Biochemist: The target is a bacterial LexA repressor DNA-binding domain-containing protein: MDCKNKCGGSKKALTEEQKKVLKAMAGLTDPSPCKDIAAAAGLESKSVSCRLRSLKNKGYVDSPQRCRYMITEAGRSAAADAE

The starting minibinder is: GIEMLRILINRARKVKDIEKFKEIAKIFVENAKEFYGLLDENDKDKLEEVYIYAYYGDDDDDDDESEDSRERYRKEIYGIMLDLYEAVKKKVNQ

Folding the sequences together gives this model.
Amino acid sequence: MDCKNKCGGSKKALTEEQKKVLKAMAGLTDPSPCKDIAAAAGLESKSVSCRLRSLKNKGYVDSPQRCRYMITEAGRSAAADAE
Amino acid sequence: GIEMLRILINRARKVKDIEKFKEIAKIFVENAKEFYGLLDENDKDKLEEVYIYAYYGDDDDDDDESEDSRERYRKEIYGIMLDLYEAVKKKVNQ
Repeated sequence: MDCKNKCGGSKKALTEEQKKVLKAMAGLTDPSPCKDIAAAAGLESKSVSCRLRSLKNKGYVDSPQRCRYMITEAGRSAAADAE
Repeated sequence: GIEMLRILINRARKVKDIEKFKEIAKIFVENAKEFYGLLDENDKDKLEEVYIYAYYGDDDDDDDESEDSRERYRKEIYGIMLDLYEAVKKKVNQ
């Protein structure tokens, strides 16, 4: 099978900004707009927007409402591993 | 005016070129700003997201983003623009 070889699936590839965003989101209880996540992470909204898109593609972030984002179970595990 | 927003929505719906779509999104944001005082907080958040996309927004070089992923995001931005147009249209017609 193709698989689990070392294709792009290694999650050690999270950038420092991706880690900061994900960790900040682990502390938020409700789906939050990009600006609130940026404030929690200490980053600019424009940087966070790109990271949210990337994290969503990885399955670590979900967008249950337009312009609102929340961490997934996989995201919580990834945030814990990045500490 | 609102007629410009309508024209831009119609053009954005038909465009598949990312560069041209971003150009339309920029013009949309600049025209939507005149209605800022009519927008509720959710719609203001929507405007901000389109603004970031239009001016800063889809350079995800390090994560090797697929063309399918870029296309989904462009369609999401189009949906947000349509929501904004509908919100402005409703407020103006009141």

Structural biologist: All structures and binding effects here are computed rather than measured, and could be mistaken.

Biochemist: What does mutating the binder's Asp83 to Tyr do?

Structural biologist: It is predicted to bind worse, so Asp83 stays. In helix 4, the aspartate forms a salt bridge with the target's Arg66, whereas tyrosine finds no lasting partner. The bulky ring probably fits poorly there.

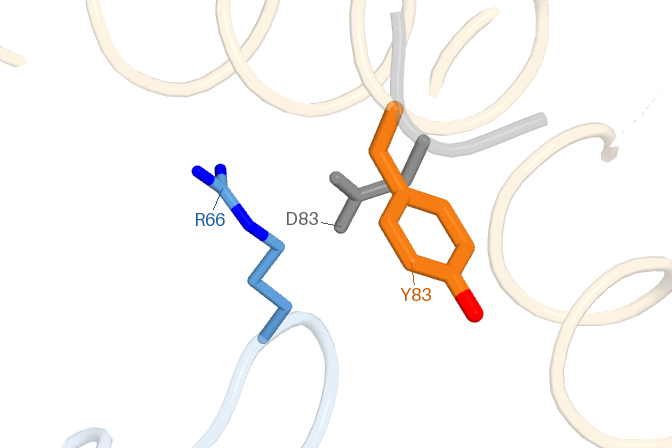
Asp83 to Tyr near Arg66, with the old side chain gray, the new one orange and target residues blue. Only one of the repeated predictions is pictured each time, with dashes for its possible hydrogen bonds; the text goes by what most predictions agree on, which may be fewer bonds.

Biochemist: And Ile80 to Thr, in the same helix?

Structural biologist: That is a predicted gain, and becomes the current lead. Isoleucine rests against the target's Cys67; threonine instead lies against its Arg66 and hydrogen bonds to it. A small polar group seems well suited to this charged neighbor.

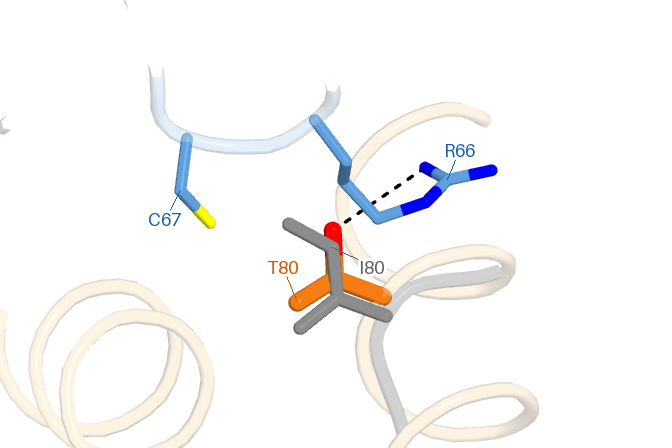
Ile80 to Thr, with the target's Arg66 and Cys67.

Biochemist: What about Asp45 to Asn, in helix 3?

Structural biologist: The modelled interaction gets weaker, and we keep Asp45. It sits against the target's Pro33 and forms salt bridges with Lys35 and Arg68. Asparagine, similar in size but neutral, only grazes Pro33 and Lys35, suggesting that the charge matters.

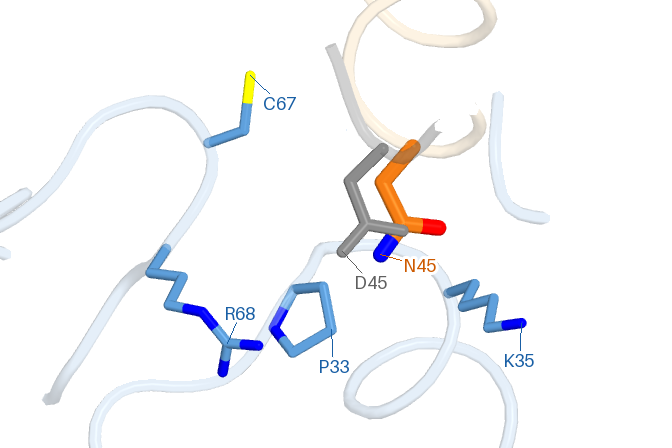
Asp45 to Asn, with the target's Pro33, Lys35, Cys67 and Arg68.

Biochemist: The next step combines Glu3 to Leu and Lys46 to Met.

Structural biologist: Together they give a better predicted binder, now the current lead. Position 3, in helix 1, has no stable target contact either way. In helix 3, lysine touches the target's Cys67, while methionine also reaches Arg66. Removing a positive charge beside arginine could help, though neither mutation is tested alone.

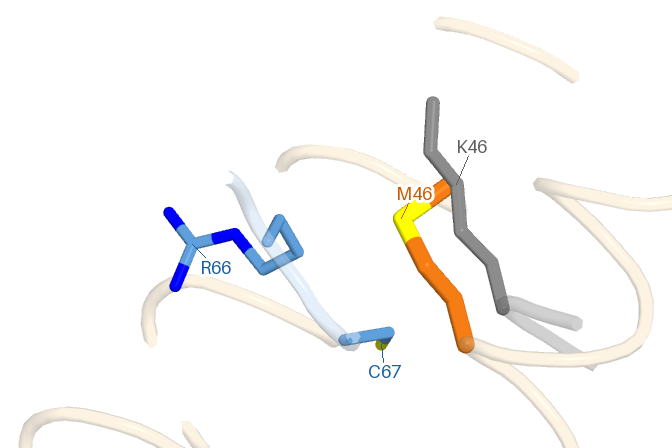
Lys46 to Met, with the target's Arg66 and Cys67.

Biochemist: How does Glu67 to Asp fare?

Structural biologist: Predicted binding is about the same, so the current lead stands. Neither acid at this helix 4 position engages the target steadily.

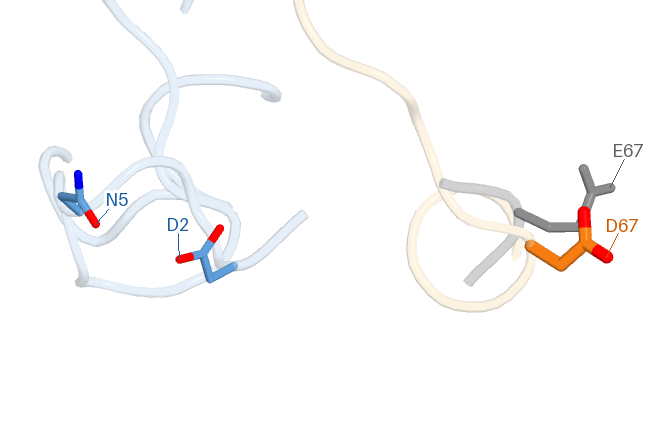
Glu67 to Asp, with the target's Asp2 and Asn5.

Biochemist: And Asp58 to Pro, in the binder's acidic loop?

Structural biologist: There is no real predicted change, and it is not adopted. Neither residue holds on to the target. Nearby, a salt bridge to the target's Arg51 passes from binder Asp60 to Asp59, hinting that these acids can substitute for one another.

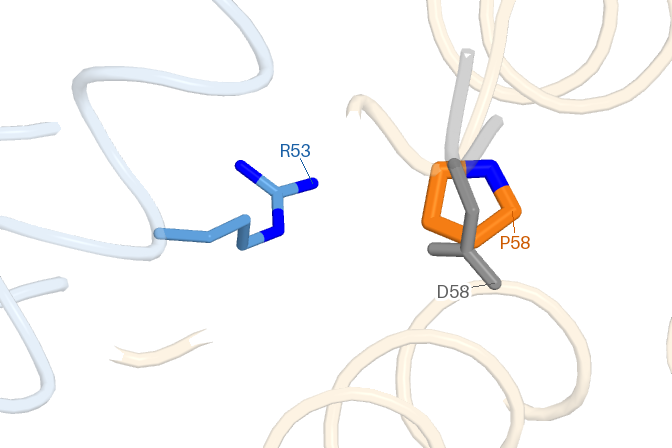
Asp58 to Pro, with the target's Arg53.

Biochemist: What happens with Asp60 to Tyr, in that loop?

Structural biologist: It is predicted to boost binding and joins the current lead. Aspartate pairs with the target's Arg51 but also lies near its negatively charged Glu17. Tyrosine merely brushes the target's Cys50 and Arg53, while binder Asp59 gains contacts with both. The benefit may come from relieved repulsion and a rearranged loop.

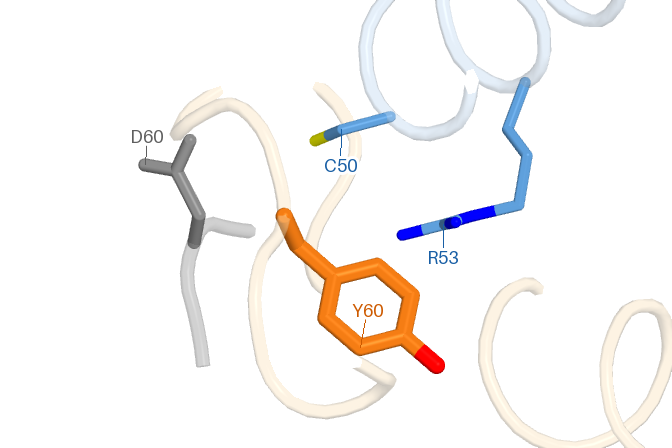
Asp60 to Tyr, with the old binder laid onto the new pose and the target's Cys50 and Arg53 drawn.

Biochemist: Back in helix 3, what about Glu49 to Arg?

Structural biologist: That brings a large predicted loss, so Glu49 remains. Both residues touch the target's Cys67 and hydrogen bond to its Tyr69. Arginine, however, no longer nestles against Tyr69 and puts positive charge near the target's Arg66, which probably repels it.

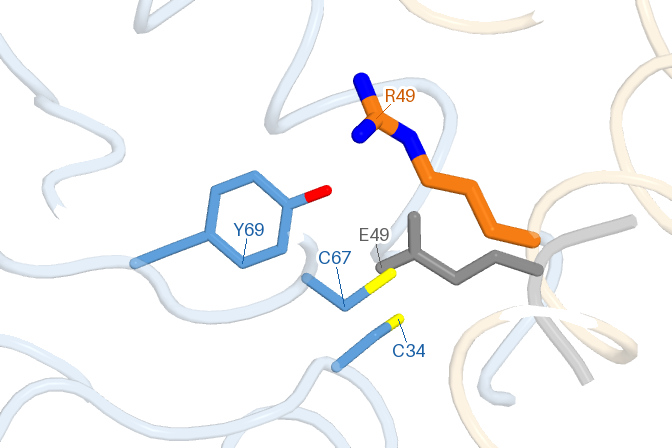
Glu49 to Arg, with the target's Cys34, Cys67 and Tyr69.

Biochemist: Suppose we pair Met46 to Gln with Glu76 to Pro.

Structural biologist: The pair is predicted to bind much worse and is dropped. Glutamine keeps methionine's contact with the target's Cys67 but loses Arg66. Proline retains a backbone hydrogen bond to Arg66, gives up glutamate's salt bridge to it, and may strain helix 4. Either mutation could be responsible.

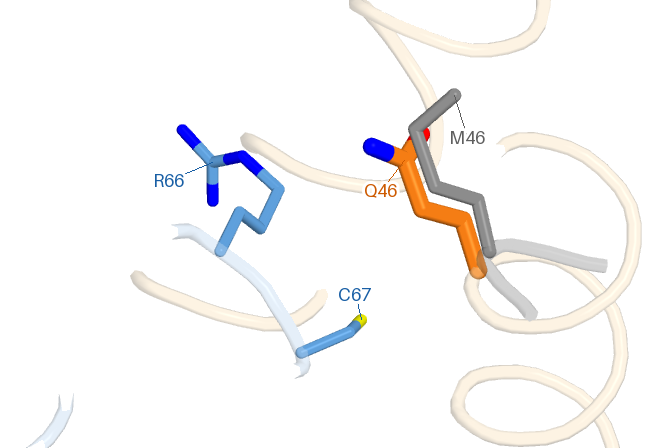
Met46 to Gln, with the target's Arg66 and Cys67.

Biochemist: What does Asp83 to Asn do?

Structural biologist: The modelled interaction is essentially unchanged, and Asp83 stays. Asparagine loses the salt bridge but still leans on the target's Arg66. Considering the earlier tyrosine result, a compact fit may matter more here than charge.

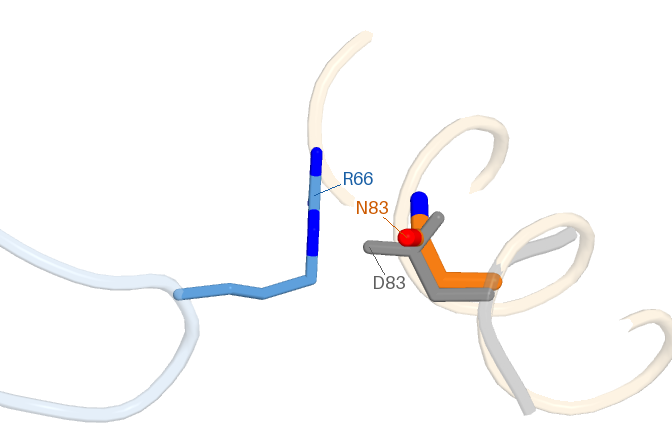
Asp83 to Asn, with the target's Arg66.

Biochemist: How about Ile52 to Glu together with Tyr73 to Glu?

Structural biologist: That is a far poorer predicted binder, so neither is kept. Isoleucine, in helix 3, covers the target's Ser45, Lys46 and Ser49; glutamate loses Ser49 but hydrogen bonds to the Lys46 backbone. In helix 4, Glu73 replaces tyrosine's hydrogen bond to the target's Arg53 with a salt bridge. These polar links may not repay the lost nonpolar surface, but the mutations' effects cannot be separated.

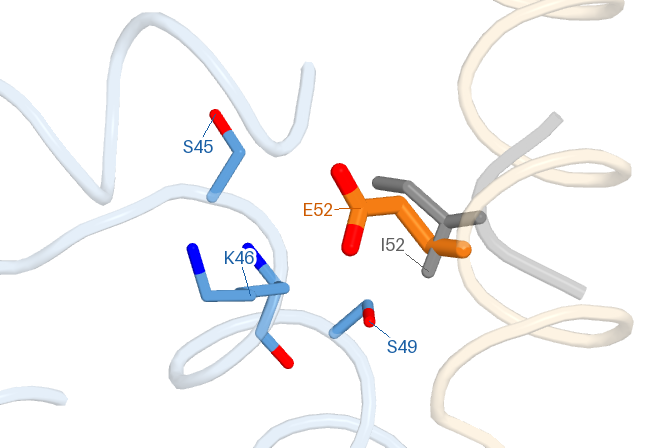
Ile52 to Glu, with the target's Ser45, Lys46 and Ser49.

Biochemist: And Asn42 to Gln, in helix 3?

Structural biologist: Predicted binding holds about level, leaving the current lead in place. The longer amide keeps the hydrogen bond to the target's Arg68 and adds one to the Arg66 backbone. Binder Glu76 loses its salt bridge to Arg66, perhaps offsetting that.

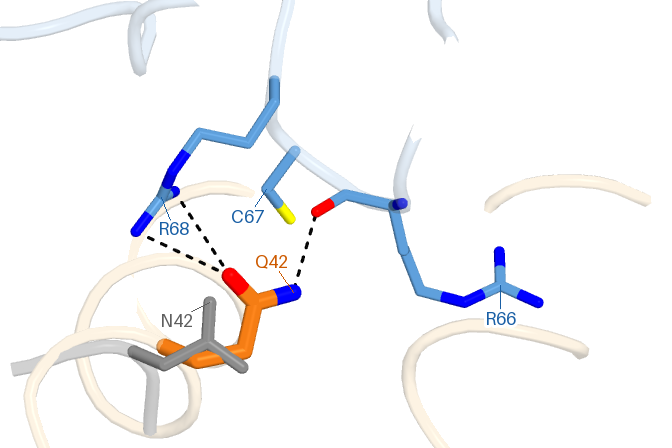
Asn42 to Gln, with the target's Arg66, Cys67 and Arg68.

Biochemist: In the loop, what about Asp59 to Leu with Asp63 to Ser?

Structural biologist: They are predicted to diminish binding and are set aside. Asp59 touches the target's Cys50 and makes a backbone hydrogen bond with Arg53, while Asp63 forms a salt bridge with its Lys58. Neither replacement keeps a stable contact, and the binder shifts on the target. The aspartates may help seat the loop.

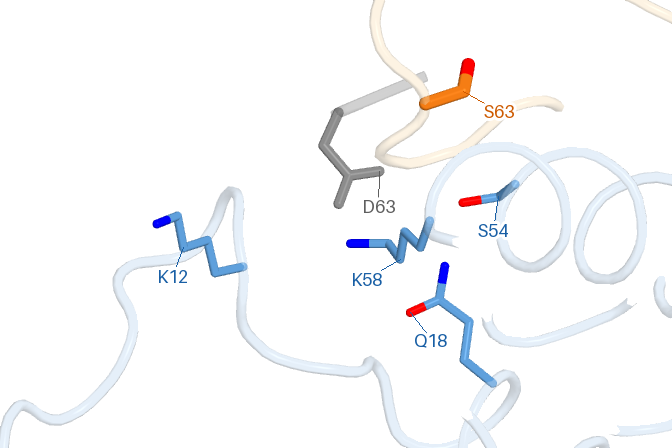
Asp63 to Ser, with the target's Lys12, Gln18, Ser54 and Lys58.

Biochemist: What if Asn42 to Gln comes with Met46 to Ser?

Structural biologist: The modelled interaction becomes much weaker, and we keep neither. Gln42 hydrogen bonds to the target's Arg66 backbone instead of Arg68, and serine hardly reaches Arg66 and Cys67, which methionine covers. Since Gln42 alone makes little difference, losing methionine is the likely cause.

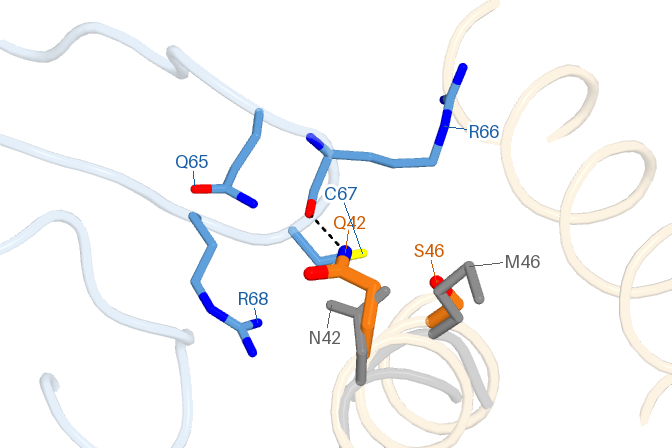
Asn42 to Gln and Met46 to Ser, with the target's Gln65, Arg66, Cys67 and Arg68.

Biochemist: How do Asp59 to Glu and Asp63 to Pro fare?

Structural biologist: They make a poorer predicted binder, so both aspartates stay. The contacts with the target's Cys50, Arg53 and Lys58 again disappear from these positions. Glutamate preserves the charge at 59, so length may matter, although proline could also be reshaping the loop.

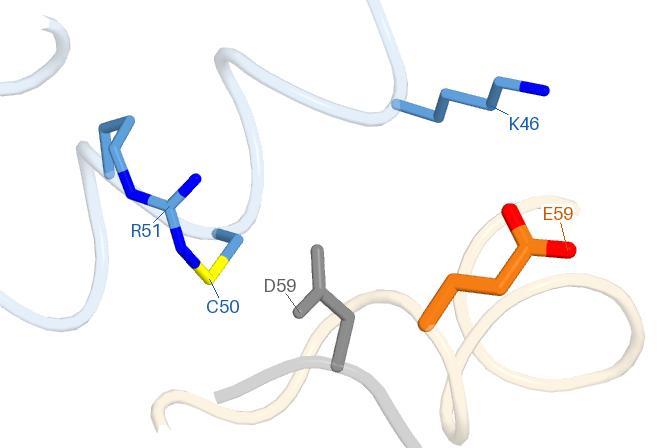
Asp59 to Glu, with the target's Lys46, Cys50 and Arg51.

Biochemist: And Arg72 to Tyr, in helix 4?

Structural biologist: It is predicted to diminish binding sharply, so Arg72 remains. Arginine hydrogen bonds to the target's Asn57; tyrosine presses against Lys56 and Asn57 and hydrogen bonds to Lys56. But the binder moves, and its Asp45, Glu48 and Asp59 lose contacts. Accommodating the ring may unseat the wider interface.

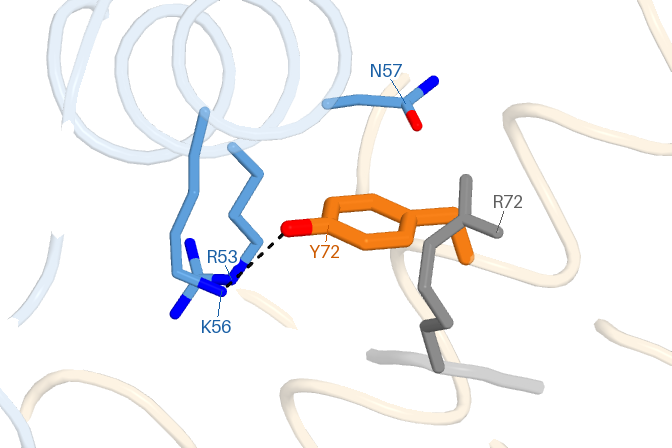
Arg72 to Tyr, with the target's Arg53, Lys56 and Asn57.

Biochemist: What about Ile52 to Val?

Structural biologist: That is a predicted loss, and Ile52 stays. Valine keeps contact with the target's Lys46 but loses Ser45 and Ser49. Being one carbon smaller, it probably underfills the patch.

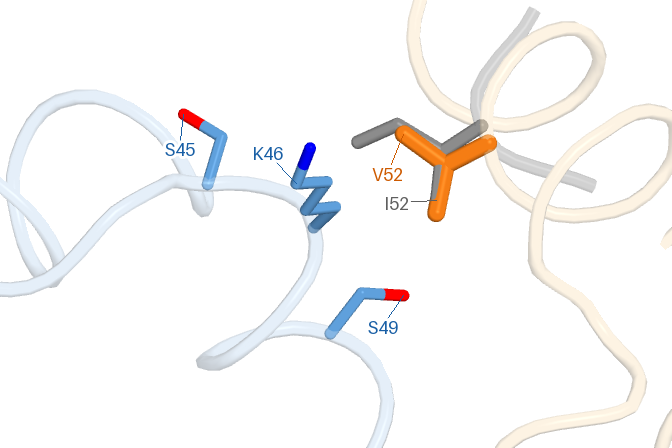
Ile52 to Val, with the target's Ser45, Lys46 and Ser49.

Biochemist: Which design comes out best overall?

Structural biologist: The current lead, carrying Glu3 to Leu, Lys46 to Met, Asp60 to Tyr and Ile80 to Thr. It is predicted to bind far better than the starting design, with a confidently modelled interface.

Its sequence is: GILMLRILINRARKVKDIEKFKEIAKIFVENAKEFYGLLDENDKDMLEEVYIYAYYGDDYDDDDESEDSRERYRKEIYGTMLDLYEAVKKKVNQ

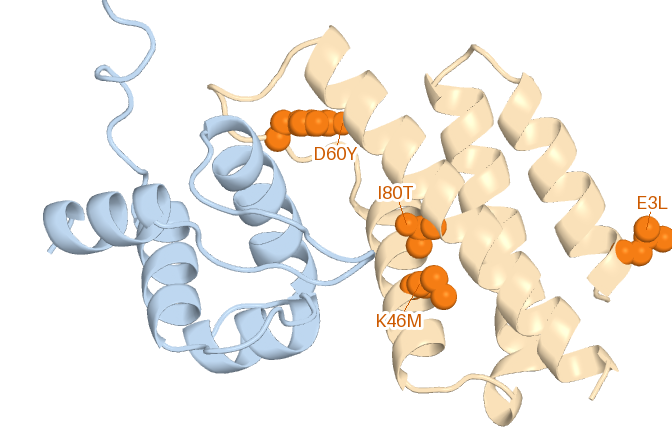
The whole final complex, with the target pale blue, the binder pale orange and side chains that differ from the start as orange spheres.

Biochemist: So what does this target want from a binder?

Structural biologist: The predictions favor well-placed acids and snug nonpolar side chains against a largely positive surface. In binder helix 3, that means Asp45 facing the target's Lys35 and Arg68, Met46 over Arg66 and Cys67, Glu49 at Tyr69, and Ile52 across Ser45, Lys46 and Ser49. Either amide serves at 42.

In helix 4, they favor Thr80 and a compact Asp or Asn at 83 beside the target's Arg66, and Arg72 reaching its Asn57. Binder Glu76 and Tyr73 also contact the target's Arg66 and Arg53 respectively, though neither is tested alone. The loop does best with Tyr at 60 and aspartates retained at 59 and 63.

They argue against positive charge near the target's Arg66, an acid near its Glu17, neutralizing binder position 45, shrinking 46 or 52, and tyrosine at 72 or 83.